# Designing a minibinder against a Pseudomonas haemolysin-type protein

Target sequence: MLQFGTDVSLEDLWFRRSGSDLEVSIIDTNDKVLVSNWYAANDYQVDQFKTADGKTLLDSQVQSLVDKMGSFGVDAGAERNLTAAQQPQLDTVLAANWQ

Starting binder sequence: SLYNNYITLDKNEVKSIPKVSKEDLEKAGMTEEEFRKRFEALRPIIVSLFDEAGVAEIFVQFGNLKLRFRR

Co-folded model of the target and the binder:
């Protein structure tokens, strides 16, 4: 289980693939953590991510976020610049996967 | 590699306030107080990566401040 600090809520997080690693970044900052070898066949993935308010994201649900967030085509730092059509898609994927 | 400008710190510094020099903080445009607040937001996941995933090193970025914590 990977736990975030008290100032981080699920709406603040962006998930990207970076080579063999999972990049977890905080929107509107340049702050990020690389979860090493998330995509490597020989390494163990962690079971879940958890925000301080008790929301959880299972490791099996992370790829849904990576895929959907990647589909928007926004660069790092532009994650709040979704179109009116894209924003409901983000809201839906967050609600479907964070529990 | 993508990690070539990272300041290397010992993993044990994760459990306290990492000893980043005043010069390095100033180069990144960050005060010690700002660094402490932003580090506290990510400290739990960094600790979790060492304790739960058993990684040898972790790469973390705070704006322009790039840190590597290693065993």
């Amino acid at each position: 289980m990977l736990q975030f600090g008290t100032d981080v809520s699920l709406e603040d997080l962006w998930f990207r693939r970076s080579g063999s690693d999972l990049e977890v970044s905080i929107i509107d900052t340049n702050d990020k953590v690389l979860v090493s070898n998330w995509y490597a066949a020989n390494d163990y993935q962690v079971d879940q991510f958890k925000t301080a308010d008790g929301k959880t994201l299972l490791d099996s649900q992370v790829q849904s976020l990576v895929d959907k967030m990647g589909s928007f085509g926004v660069d790092a730092g532009a994650e709040r610049n979704l179109t009116a059509a894209q924003q409901p898609q983000l809201d839906t994927v967050l609600a479907a996967n964070w529990q | 590699s993508l990690y070539n400008n990272y300041i290397t710190l010992d993993k044990n510094e994760v459990k306290s306030i990492p000893k980043v020099s005043k010069e390095d903080l100033e180069k990144a445009g960050m005060t010690e107080e700002e660094f402490r607040k932003r580090f506290e937001a990510l400290r739990p996941i960094i600790v979790s990566l060492f304790d739960e995933a058993g990684v040898a090193e972790i790469f973390v970025q705070f704006g322009n401040l790039k840190l590597r914590f290693r065993r």

The target was a haemolysin-type calcium binding-related domain-containing protein from the Pseudomonas syringae group, possibly a single domain of it. All structures and binding outcomes here were computed, not measured.

The binder's third helix lay against a hydrophobic patch formed by target L2, F4, I26, V33, V35 and F49, while its second strand paired with the target strand carrying K32 and L34. Each step was compared with the reference, the best design up to that point.

## 1. I45N and E52W

These two changes in the third helix were predicted to be strongly deleterious, and no reliable pose emerged. Binder I45 had packed against target L2, F4 and F49, while E52 only grazed target M1. Polar asparagine probably suited that oily pocket poorly, although the tryptophan may have contributed.

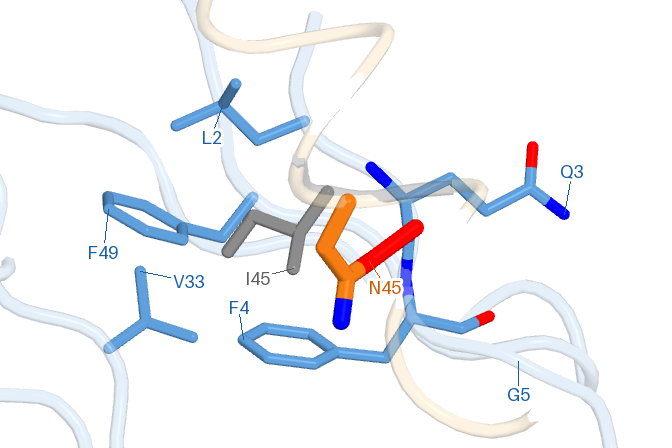
I45N near target L2, F4 and F49, with the old side chain gray, the new one orange and target residues blue. The close-ups each come from a single predicted structure, whose polar contacts are dashed; the description keeps to bonds found in a majority of the models.

## 2. F59Y

On the second strand, F59Y was predicted to be neutral and was not kept. Tyrosine preserved both the packing and the backbone hydrogen bond with target L34, so its hydroxyl apparently added little.

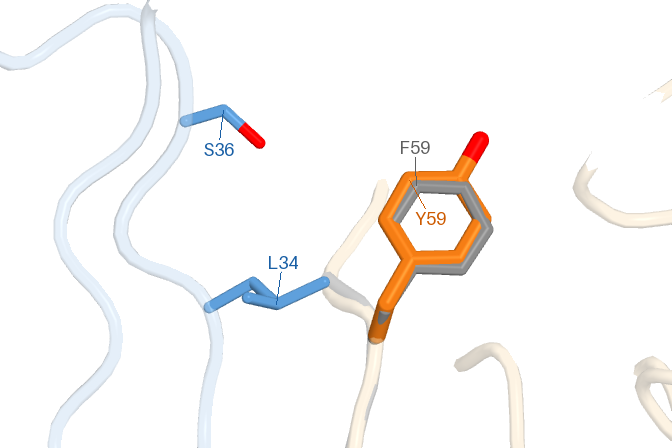
F59Y beside target L34 and S36.

## 3. F59Y and G63P

Combining F59Y with the loop change G63P was also predicted to be neutral. Proline, which has no backbone NH, traded glycine's hydrogen bonds to target N30 and D31 for packing on N30. The pose shifted, and new contacts with target V33, V35 and F49 may have offset the losses. The reference stayed the same.

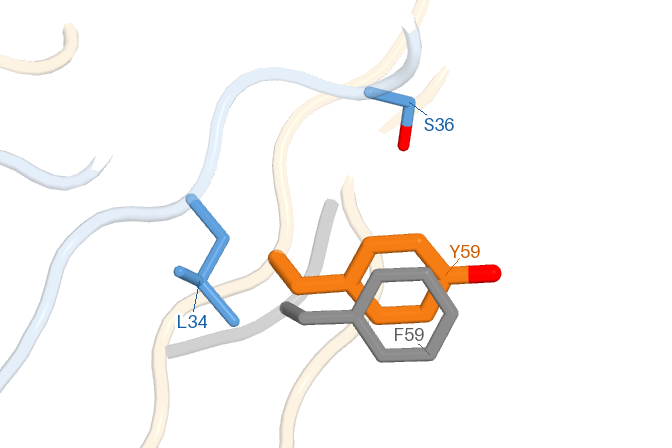
F59Y with target L34 and S36.

## 4. L2I and L42E

L2I with L42E was predicted to be severely deleterious, leaving no dependable pose. The binder's L2, in a loop, had no steady target contact, but helical L42 had rested on target F4, I26 and V33. A carboxylate on that nonpolar surface, near acidic target D31, was the likelier cause.

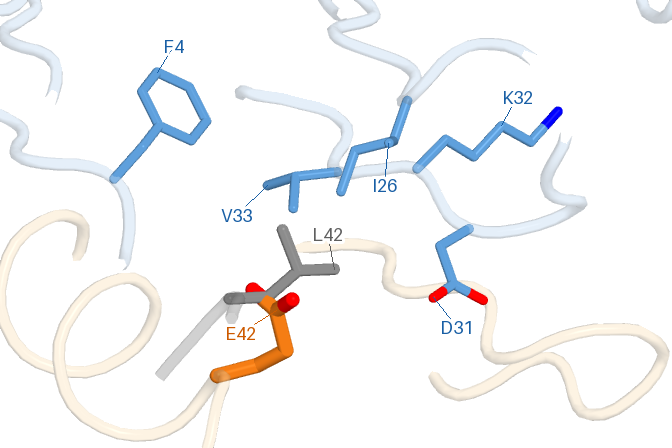
L42E near target F4, I26, D31 and V33.

## 5. I45A, L49F and V60W

This trio was predicted to be highly deleterious, and the binder could not be placed with confidence. Alanine removed most of the side chain that had filled the pocket at target L2, F4 and F49. Larger rings replaced binder L49, which had touched target L2 and V35, and V60, which had touched target V33. Either a cavity or crowding could have been responsible.

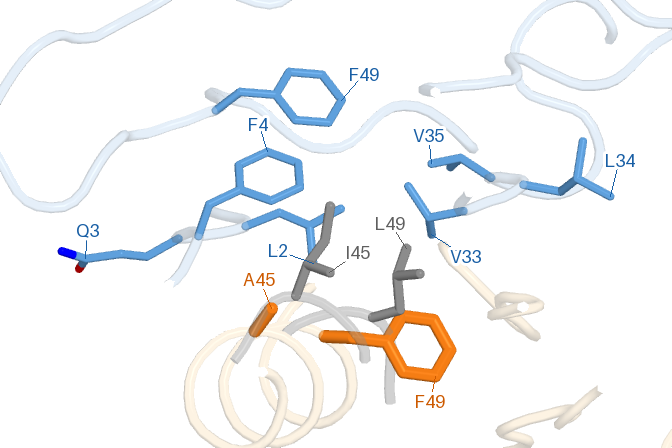
I45A and L49F among target L2, F4, V35 and F49.

## 6. L9F and L42F

Together, L9F and L42F were predicted to be beneficial, and they formed the new reference. Position 9, on the first strand, had no steady target contact before or after. F42 kept target I26 and V33 and exchanged F4 for D31 and K32. Elsewhere, binder V55 met target V35, and E57 extended the strand pairing to target S36.

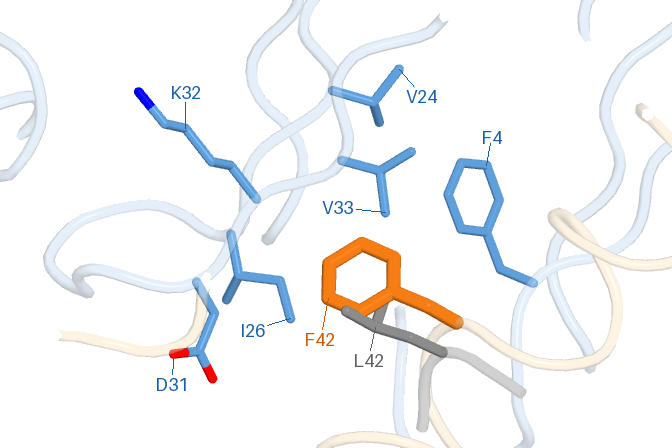
L42F near target F4, I26, D31, K32 and V33.

## 7. F42L

The reversal F42L was predicted to be neutral, so F42 stayed. Leucine still covered target I26 and V33 but lost D31 and K32, suggesting that the hydrophobic contact mattered more than the ring's reach. The earlier gain may therefore have owed something to F9, though no target contact explained how.

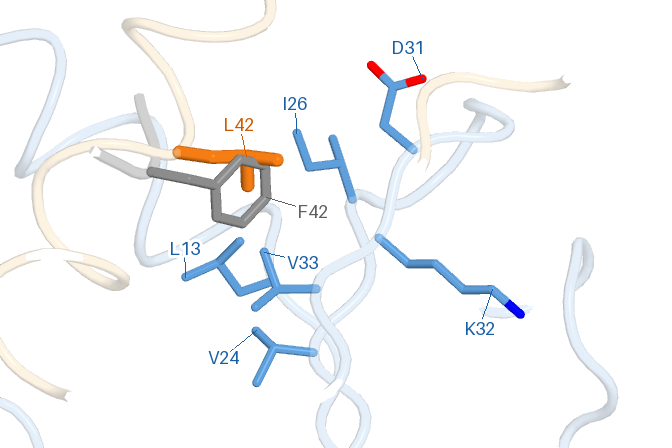
F42L beside target I26, D31, K32 and V33.

## 8. E52I, F59V and V60W

These changes were predicted to be strongly deleterious and yielded no credible pose. Isoleucine could not supply the side-chain hydrogen bond that binder E52 now made to the backbone of target M1, and valine offered less surface to target L34. V60W, shared with step 5, might have crowded the space by target K32 and V33, but it was never tested alone.

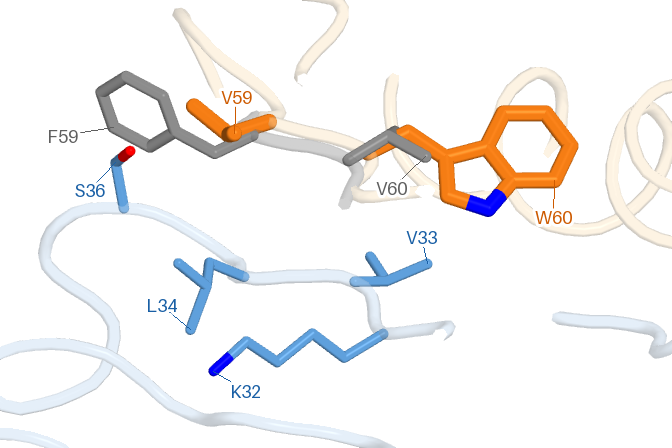
F59V and V60W along target K32, V33 and L34.

## 9. F59Y, Q61V and F62L

Three changes on the second strand were jointly predicted to be beneficial, and all entered the reference. The positions kept their partners: Y59 with target L34, V61 with K32 and L62 with D31. Binder F42 gained contact with target F4, and G63 regained a hydrogen bond to target D31. Valine's preference for strands may have steadied the pairing, but its contribution was not isolated.

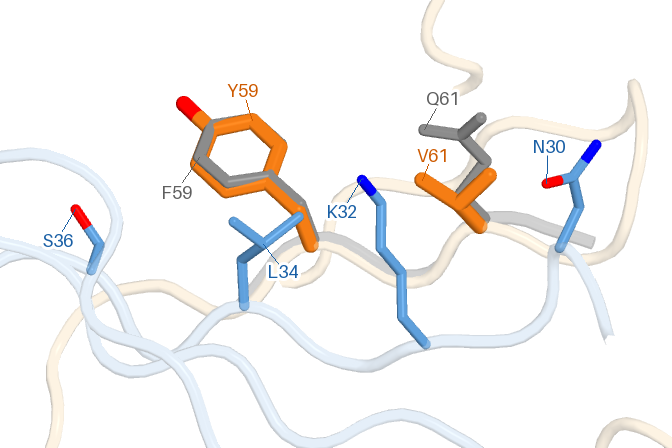
F59Y and Q61V opposite target K32 and L34.

## 10. E52Y

E52Y was predicted to be deleterious and was dropped. In the third helix, glutamate had hydrogen-bonded to the backbone of target M1, whereas tyrosine merely brushed target M1, L2 and Q45. The ring apparently offered too little packing to replace that polar contact.

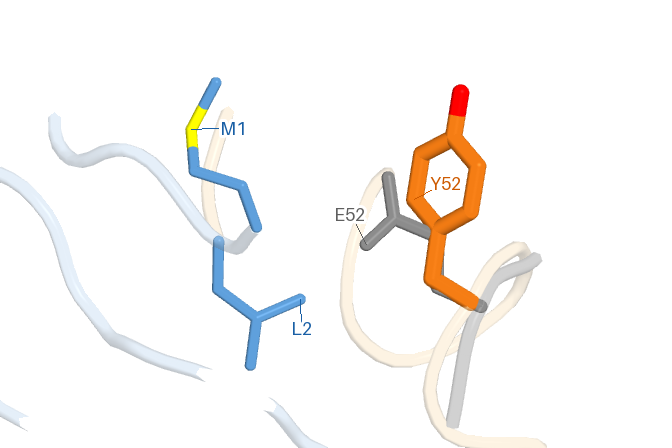
E52Y near target M1 and L2.

## 11. F42A, S48V and I58V

Making these three changes was predicted to be highly deleterious. A42 lost phenylalanine's hold on target F4, I26 and V33. Along the same helix, V48 gave up serine's hydrogen bond to target M1, while strand position 58 made only glancing contacts either way. The pose moved, and backbone bonds to target Q3 and G5 disappeared. Emptying position 42 plausibly contributed, though the changes were not separated.

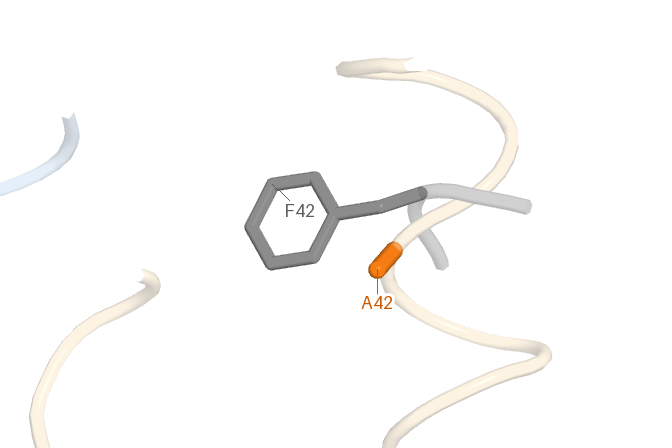
F42A, with the old binder overlaid on the new pose and no target residue close enough to draw.

## 12. L49Y and Y59E

This pair was predicted to be neutral and was not retained. Unlike leucine, binder Y49 scarcely reached target L2 and lost V35. E59 kept the backbone bond and packing with target L34, suggesting that this strand position did not need an aromatic ring.

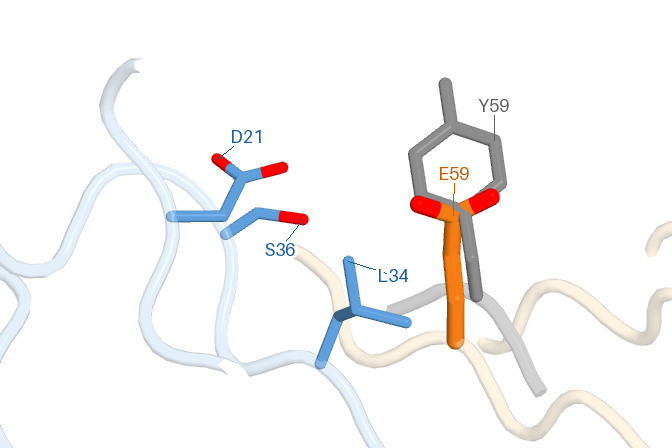
Y59E near target D21, L34 and S36.

## 13. V60D

On its own, V60D was predicted to be severely deleterious, with no trustworthy pose. Valine had only lightly touched target K32 and V33, so lost contacts hardly explained the result. Aspartate favors strands poorly and is costly to bury, and it may have disrupted the binder's pairing strand.

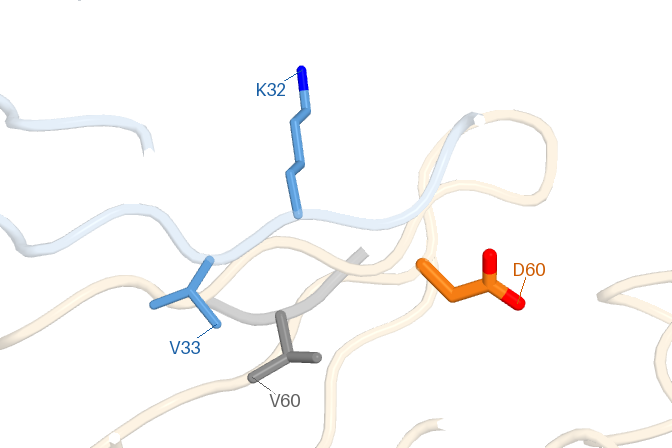
V60D beside target K32 and V33, with the variant overlaid on the earlier design's pose.

## 14. I45L

I45L was predicted to be beneficial and was carried into the reference. Leucine kept the packing on target L2, F4 and F49 and the backbone bond to Q3. Binder P44 took over from F42 against target F4, and A53 gained a backbone bond to target Q45. Leucine suits helices better than beta-branched isoleucine and may have seated this one more comfortably.

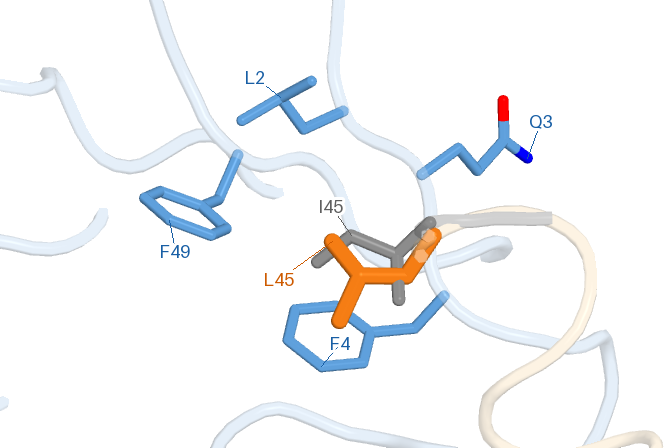
I45L among target L2, Q3, F4 and F49.

## 15. F42W, V55M and Y59M

This combination was predicted to be deleterious and was set aside. W42 extended its reach to target V24 and S25, loop residue M55 kept target V35 and Y44, and M59 kept target L34. However, binder E57 lost its pairing with target S36, and G63 lost a hydrogen bond to target N30. Extra bulk may have loosened both ends of the paired strand.

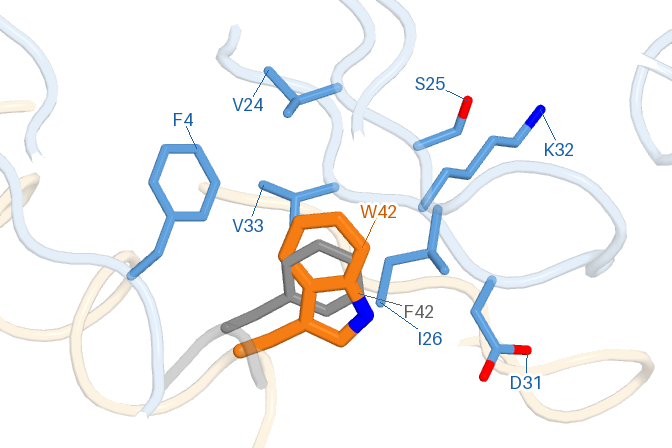
F42W near target V24, S25, I26 and V33.

## 16. E40K and L45R

These changes in the third helix were predicted to be strongly deleterious. Position 40 only skimmed target G5 before and after. R45 left the pocket of target L2, F4 and F49 for M1 and Q3, losing the backbone bond to Q3. The arginine's charge was the likelier problem, consistent with the poor results when position 45 was polar or small.

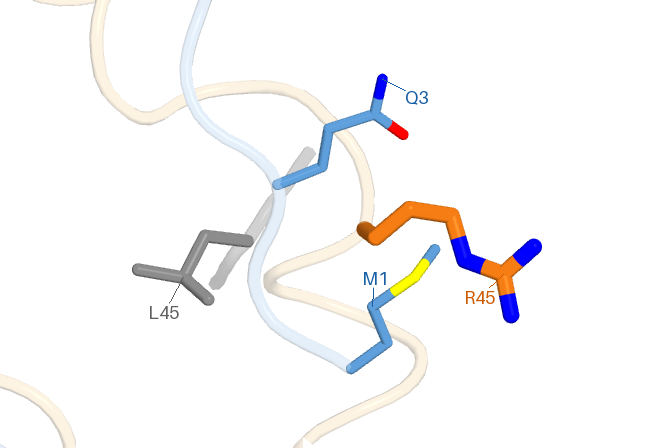
L45R near target M1 and Q3, with the old binder overlaid on the new pose.

## The final design

The best design came from step 14 and carried L9F, L42F, I45L, F59Y, Q61V and F62L. It was predicted to be far better than the start, with a confidently modelled interface.

Final binder sequence: SLYNNYITFDKNEVKSIPKVSKEDLEKAGMTEEEFRKRFEAFRPLIVSLFDEAGVAEIYVVLGNLKLRFRR

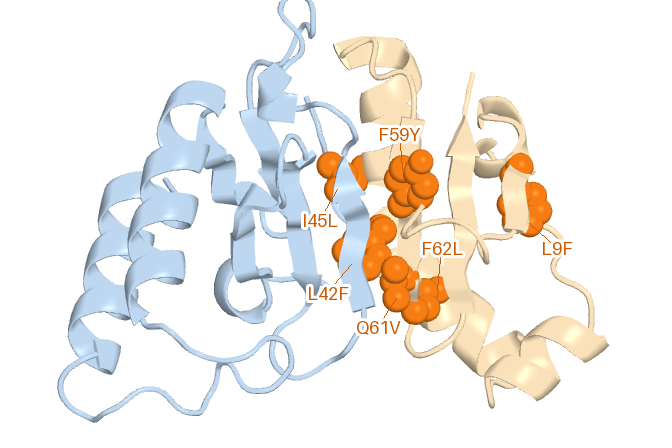
The final complex, with the target pale blue, the binder pale orange and side chains that differ from the start as orange spheres.

## What the target wants from a binder

The predictions favored a hydrophobic helix face beside a paired strand. Binder position 45 did best as leucine against target L2, F4 and F49, and position 42 accepted leucine or phenylalanine over target I26 and V33. Designs with alanine or a charged residue at either position fared badly, although each carried other changes too.

Along the strand, binder positions 57, 59 and 61 made backbone bonds to target S36, L34 and K32. Position 59 tolerated phenylalanine, tyrosine or glutamate, and the best design had V61 and L62. The predictions favored keeping valine at 60, avoiding aspartate and probably tryptophan there.

At the edges, glutamate at 52 was preferred to tyrosine, probably for its hydrogen bond to target M1. The salt bridge from binder R38 to target D31 was present in the first and final designs but was never tested. Overall, the predictions favored well-fitted nonpolar side chains and intact backbone pairing over added bulk.